Designing a binder for an SCP domain-containing protein

This site poses a problem of mixed chemistry. The target, an SCP domain-containing protein from an unclassified Loktanella, presents a strand edge with backbone groups available for hydrogen bonding, surrounded by arginines, histidines and nonpolar patches. A binder must repay the cost of stripping water from the polar groups while fitting the shapes between them. All structures and outcomes here came from computer prediction, and none was measured.

Target sequence: MFCAATALALPTHVTAANACAAPGDSNAIATEIVNGVNQTRRARGLPPLGFNQRLAQASQDHACDMAIHAIRGHRGSDGSNAQLRARARGYRACTIAENVAWDFPRVAQVVNGWNASPGHLSNILHPRVSEMGVGVAQGAKGPTYVLVLGQSC

Starting binder, 80 residues: MTAEEIKKKFKELLKGLFRPDDELRAVQDEDGDYHLFVRRDGEIFEFTYFKDEDGTPVLEGETYDEDDKEEIEEIFNSLP

Predicted structure:
Amino acid sequence: MFCAATALALPTHVTAANACAAPGDSNAIATEIVNGVNQTRRARGLPPLGFNQRLAQASQDHACDMAIHAIRGHRGSDGSNAQLRARARGYRACTIAENVAWDFPRVAQVVNGWNASPGHLSNILHPRVSEMGVGVAQGAKGPTYVLVLGQSC
Amino acid sequence: MTAEEIKKKFKELLKGLFRPDDELRAVQDEDGDYHLFVRRDGEIFEFTYFKDEDGTPVLEGETYDEDDKEEIEEIFNSLP
Repeated sequence: MFCAATALALPTHVTAANACAAPGDSNAIATEIVNGVNQTRRARGLPPLGFNQRLAQASQDHACDMAIHAIRGHRGSDGSNAQLRARARGYRACTIAENVAWDFPRVAQVVNGWNASPGHLSNILHPRVSEMGVGVAQGAKGPTYVLVLGQSC
Repeated sequence: MTAEEIKKKFKELLKGLFRPDDELRAVQDEDGDYHLFVRRDGEIFEFTYFKDEDGTPVLEGETYDEDDKEEIEEIFNSLP
């Protein structure tokens, strides 16, 4: 299992390409977050957000970074913020916001927790975003979750 | 810009998001970026309006985790 231990050609070792493990149901988790966010917005009379692949890639990058490096916040291990991570994936934001969560075993707890927090809820209800992306990774104590909301230039 | 002008700018950019009982603080930093801090129900969060490396204006929303709360409260209390 450990490439460092064997120093041999064991290609199954996670490399410096920052590969991370995602839960087996990570696509279903991401879909449930998207639906929960849009349910919150619909309840307030706001248009739903569309899914954006580049925002999803940026979200996944940070979810993996959180899982690998035990980060619990918005700043990446490289000093990046959500705007820089989105830009690195080709998303030129005119508006951007990010919600993170960790160690909740159920997605409903994640969405409910964001809705109960004024700052996280203000990001979900943001009047100048039109799309979102979701990332999910498996950390040591539980999943990491990242939601990035944006509007491209 | 004065703090009141910055608050007005963010109220226009984020029309409908603010409540009458929100506590607002505002500053323009040394790089010329605009910051609005909001305290709502005991929680502080922020909006920033800045130019990216291409000169494009970006509106960003930010929340703070437990590790940042003491520092952000100190910043908040120091602003008009």

In the starting model, the binder's fourth strand paired with target C94 and I96 through L59 and G61. An acidic turn, D52 to D54, faced target R87, while E43 and F45 covered the helix beginning at target P118. Each mutant below carried several binder swaps and was compared with the parent sequence, the best design up to that point.

L13->A/R40->F/D41->L changed a leucine resting on target R128 and two charged residues by target P118. What this did to predicted binding was weaken it greatly. No reliable pose emerged. Shortening the leucine or exposing greasy groups on a polar loop could each have contributed.

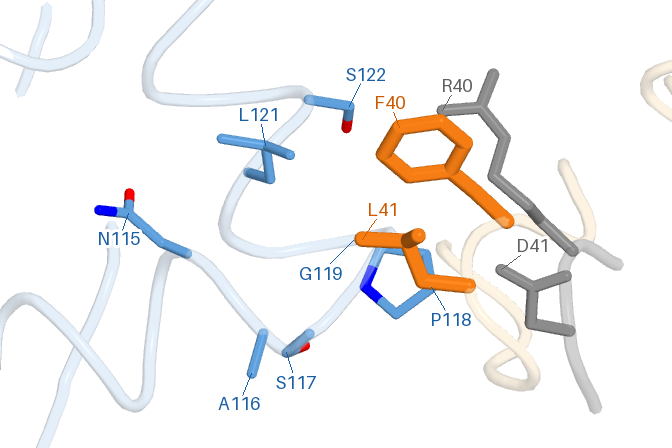
R40->F/D41->L overlaid on the parent pose near target S117 and P118, with old side chains gray, new ones orange and target residues blue. Dashes in these pictures mark polar contacts in a single prediction; the discussion ignores those that don't recur across predictions.

In K15->P/G61->A/Y64->F, the lysine had grazed target P127, the glycine had paired with target I96, and the tyrosine had no lasting contact. This sequence was predicted to bind more tightly and became the parent. A61 kept the backbone bond and set its methyl against target A97, plausibly filling a small gap, while E60 gained a hydrogen bond to target N81.

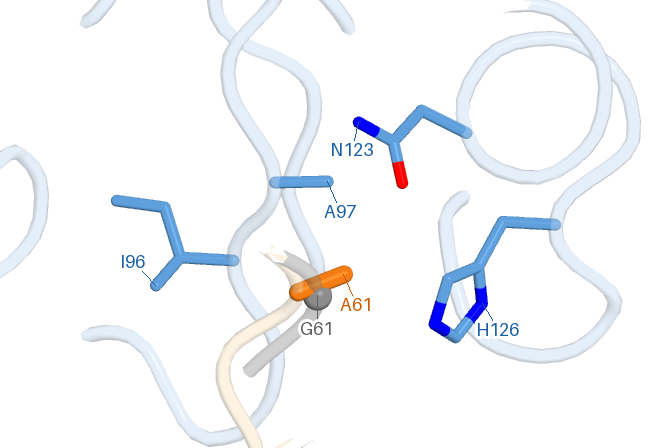
G61->A beside target I96, A97, N123 and H126.

Y34->L/I72->G altered the binder's second strand and second helix, at positions without steady target contact. The modelled verdict: probable improvement, and a new parent. Neither new residue reached the target, but D65 now engaged target H74 and V100, and D41 met target P118. The effect was presumably indirect, through the binder's own packing.

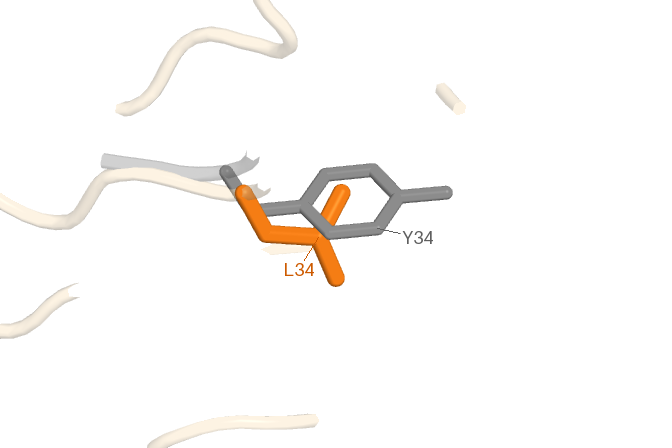
Y34->L, with no target residue close enough to draw.

E43->F/A61->L/E66->W replaced a glutamate hydrogen-bonded to target S117 and the G119 backbone, the alanine on target A97, and a loop glutamate against target R72 and W102. Predicted binding weakened sharply, leaving no dependable pose. Phenylalanine cannot reproduce E43's hydrogen bonds, and all three swaps added bulk that may not have fitted.

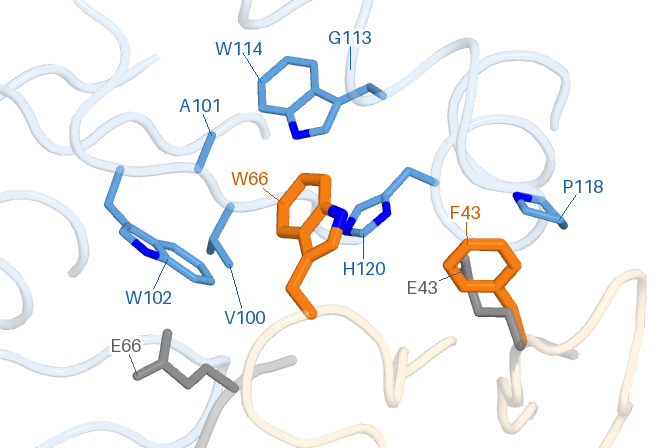
E43->F and E66->W overlaid on the parent pose near target P118, H120 and W102.

F50->Y/D52->S/E60->F changed residues touching target Q83, R87, and N81 with I96, respectively. The mutant was expected to bind about as tightly, so the parent stayed. S52 lost the salt bridge and Y50 only brushed Q83, but F60 lay against N81 and I96. New packing may have offset the losses.

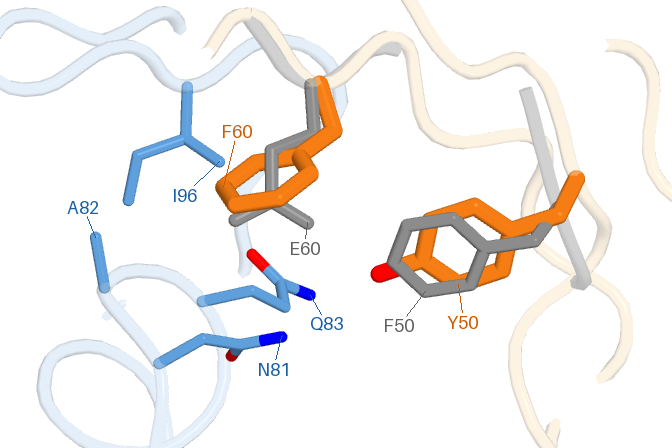
F50->Y and E60->F near target N81, Q83 and I96.

Before L17->I/D52->E/E66->G, these positions contacted target P127, R87, and R72 with W102. The computed result: a probable wash, not carried forward. I17 kept its contact, while G66 nearly let go. The longer E52 reached target Q83, R87 and R92, but E53 and D54 lost their bridges to R87, suggesting that the acids had merely traded duties.

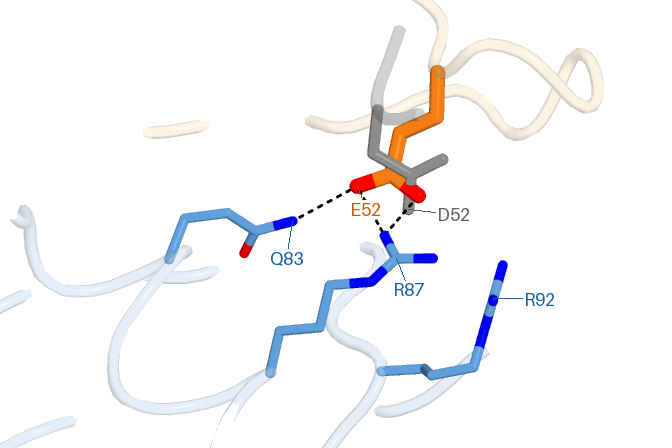
D52->E with target Q83, R87 and R92.

F10->L/E60->L/K69->R changed two helix residues without steady target contact, plus the glutamate touching target N81 and I96. These swaps strengthened predicted binding and entered the parent sequence. L60 gave up the hydrogen bond but stayed on I96, a natural partner for a hydrocarbon. A61 added a backbone bond to target E98, and L13 and P15 settled on target R128 and P127. Leucine at 60 is a tempting explanation, though it was never tested alone.

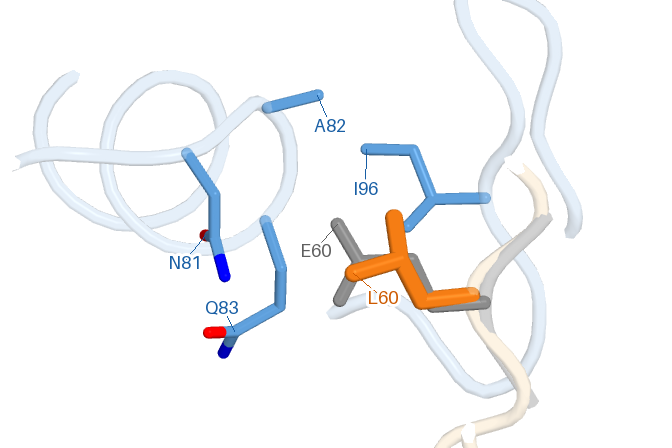
E60->L beside target N81, Q83 and I96.

L14->Y/F47->N/D65->F removed a leucine on target P127, a ring skimming target S122 and H126, and an aspartate hydrogen-bonded to target H74 and H120. The sequence was predicted to bind far more loosely, with no trustworthy pose. Losing the carboxylate between the histidines may have mattered, as might putting a polar residue at 47.

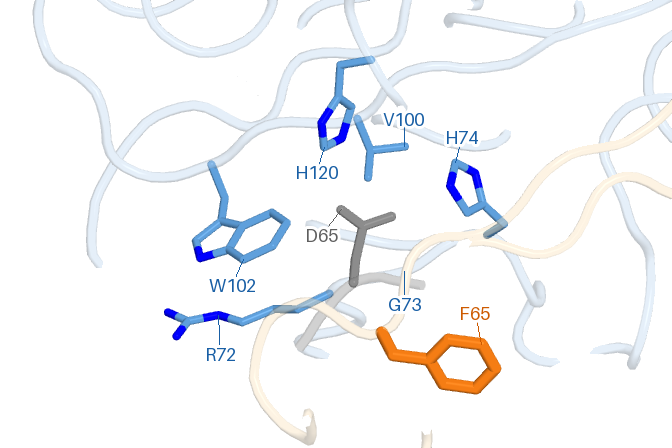
D65->F overlaid on the parent pose near target H74, W102 and H120.

In K11->Y/T63->N/G72->I, only the threonine had held the target, bonding to H74 and H120 and lying against G119. The prediction: probable severe impairment. The model could not place the binder with confidence. Asparagine may have fitted the histidines poorly, but restoring I72 also undid part of an earlier favorable pair.

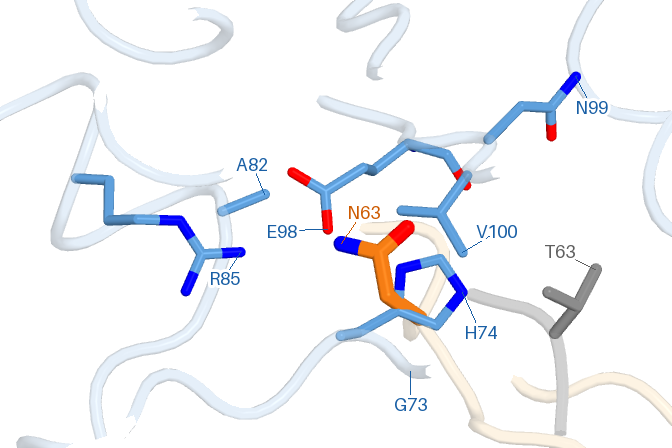
T63->N overlaid on the parent pose near target H74, E98 and V100.

L17->R/A61->Q/E62->N changed a leucine grazing target S122 and P127, the strand alanine, and a glutamate on target H74, close to the like-charged target E98. Modelled binding fell steeply. R17 bonded to the target L125 backbone and Q61 to target S122, N123 and H126, while N62 removed the like charge. However, the backbone bond to E98 vanished, as did the L13 and P15 contacts. New side-chain bonds apparently could not repay poorer seating.

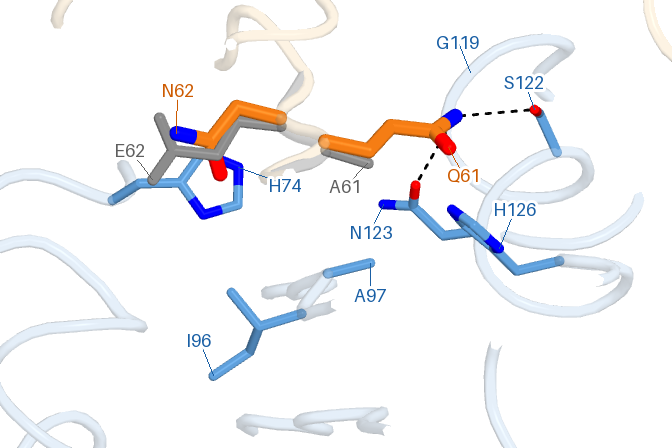
A61->Q/E62->N among target H74, S122, N123 and H126.

F47->Q/P57->H/D65->N took away light contacts with target S122, H126 and C94, along with the carboxylate at the histidines. This sequence was computed to bind much more loosely. The pose shifted: H57 now paired with target C94 and I96, Q47 bonded to target N123, and N65 only grazed target W102. Binder residues 13 to 15 lost their hold. Removing proline freed a backbone NH, which may have let the strand slip out of register.

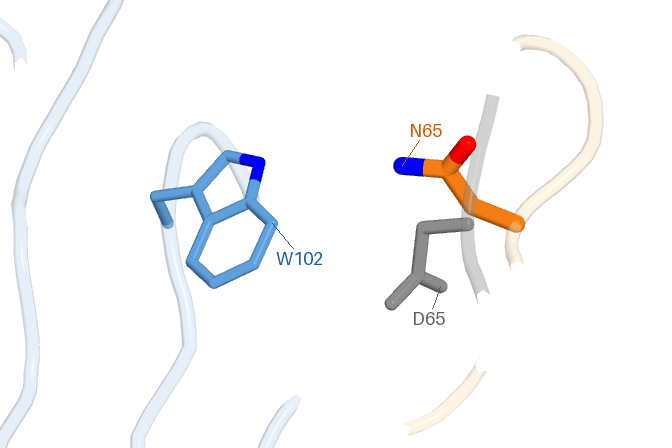
D65->N near target W102, with the parent binder overlaid on the new pose.

E43->A/L60->A trimmed the side chains on target S117 to G119 and on target I96. The modelled outcome: probable heavy impairment, without a credible pose. Since neither swap added bulk, lost hydrogen bonding or packing seems likelier than a clash.

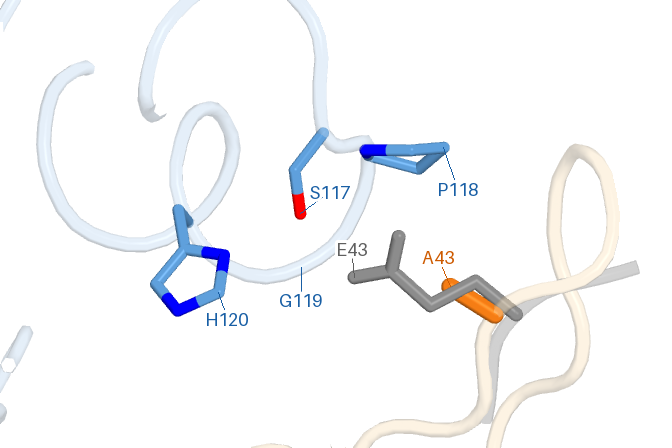
E43->A overlaid on the parent pose beside target S117, P118 and G119.

E53->W/L60->Q/D65->N changed a salt bridge to target R87, the leucine on target I96, and the aspartate serving both histidines. The predicted effect was much weaker binding. W53 still touched R87, but neither it nor D54 formed a bridge there. Q60 put a polar group on I96, and N65 held target H120 but not H74. Lost charge pairing and a poorer nonpolar match may have added up.

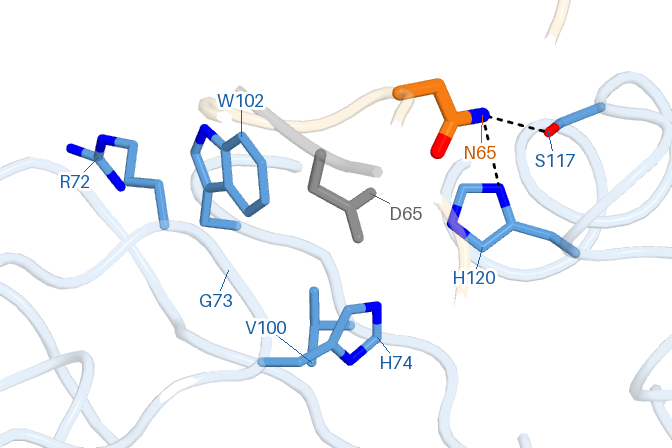
D65->N near target H74, W102 and H120.

R40->K/E62->K/E66->H altered residues on target P118, on target H74 near E98, and in a salt bridge with target R72. The mutant was predicted to bind far less tightly, and no convincing pose remained. Lysine at 62 might have complemented E98, but removing two acids probably suited this arginine-rich surface badly.

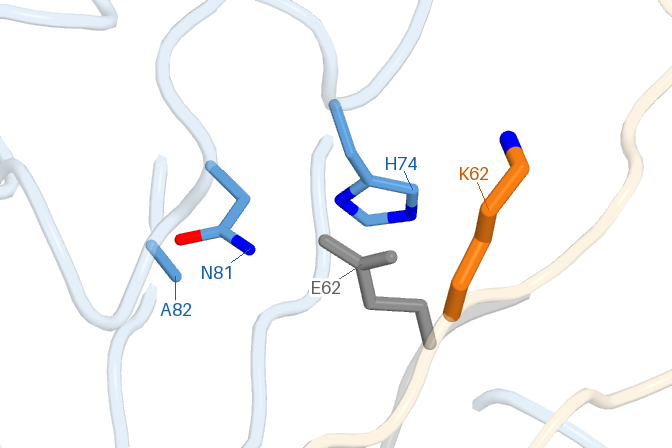
E62->K overlaid on the parent pose near target H74, N81 and A82.

F47->H/A61->F replaced the ring skimming target S122 and H126 and the methyl on target A97. The computed verdict: probable large impairment. H47 made no lasting contact. F61 kept both backbone bonds and touched target T95, A97 and H126, yet binder residues 13 to 15 came off target P127 and R128. As with glutamine, a larger residue at 61 may have propped that loop away.

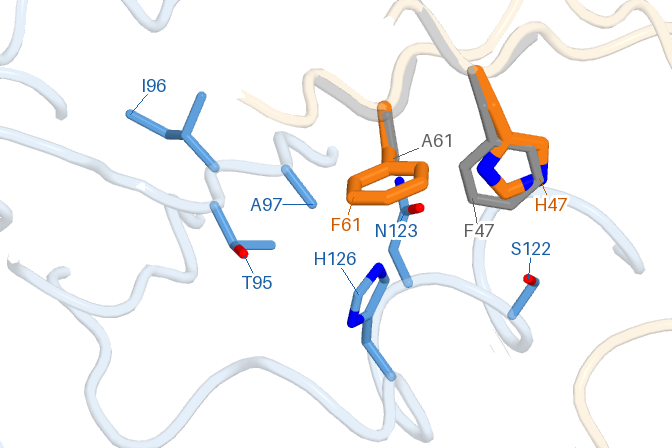
F47->H/A61->F among target T95, A97, S122 and H126.

Q28->E/F47->Y/L60->M changed a first-strand residue with no steady contact, the same ring at 47, and the leucine on target I96. Predicted binding stayed about as it was, and the parent was kept. Y47 bonded to target S122 as F45 lost that contact, and M60 covered target N81 and I96. Both swaps preserved a large, mostly nonpolar side chain, which probably explains the tolerance.

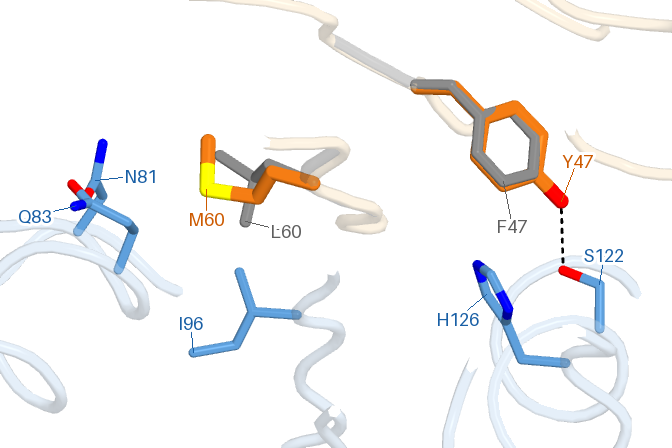
F47->Y/L60->M near target N81, I96 and S122.

The best design therefore carried F10->L/K15->P/Y34->L/E60->L/G61->A/Y64->F/K69->R/I72->G. It was predicted to bind far better than the start, with a confidently modelled interface.

Best sequence: MTAEEIKKKLKELLPGLFRPDDELRAVQDEDGDLHLFVRRDGEIFEFTYFKDEDGTPVLLAETFDEDDREEGEEIFNSLP

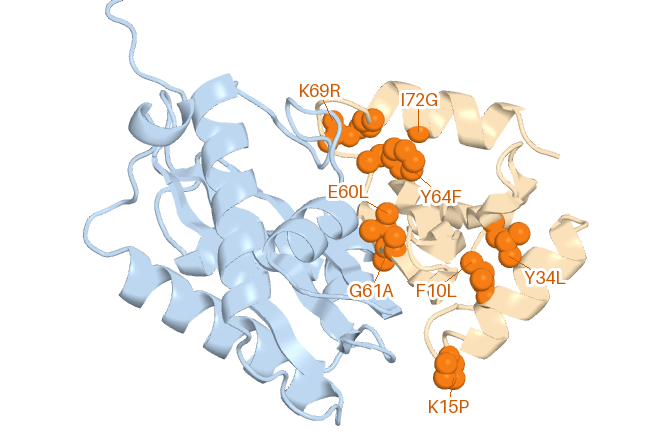
The whole final complex, with the target pale blue, the binder pale orange and side chains that differ from the start as orange spheres.

Because swaps came in groups, the lessons for single positions remain inferences. The predictions favor a binder strand paired with target C94, I96 and E98, with a sizeable nonpolar side chain at binder position 60 and a small alanine at 61. They favor E43 at target S117 and G119, T63 and D65 at target H74 and H120, and acidic residues facing target R87 and R92, though individual acids there could be exchanged. Nonpolar contacts complete the interface, with F45 on the target's P118 helix and binder residues 13 to 15 on target P127 and R128, while position 47 did best as phenylalanine or tyrosine. The models argue against enlarging position 61, removing the carboxylates at 43 or 65, and gaining side-chain contacts at the expense of strand register or the hold on that target loop.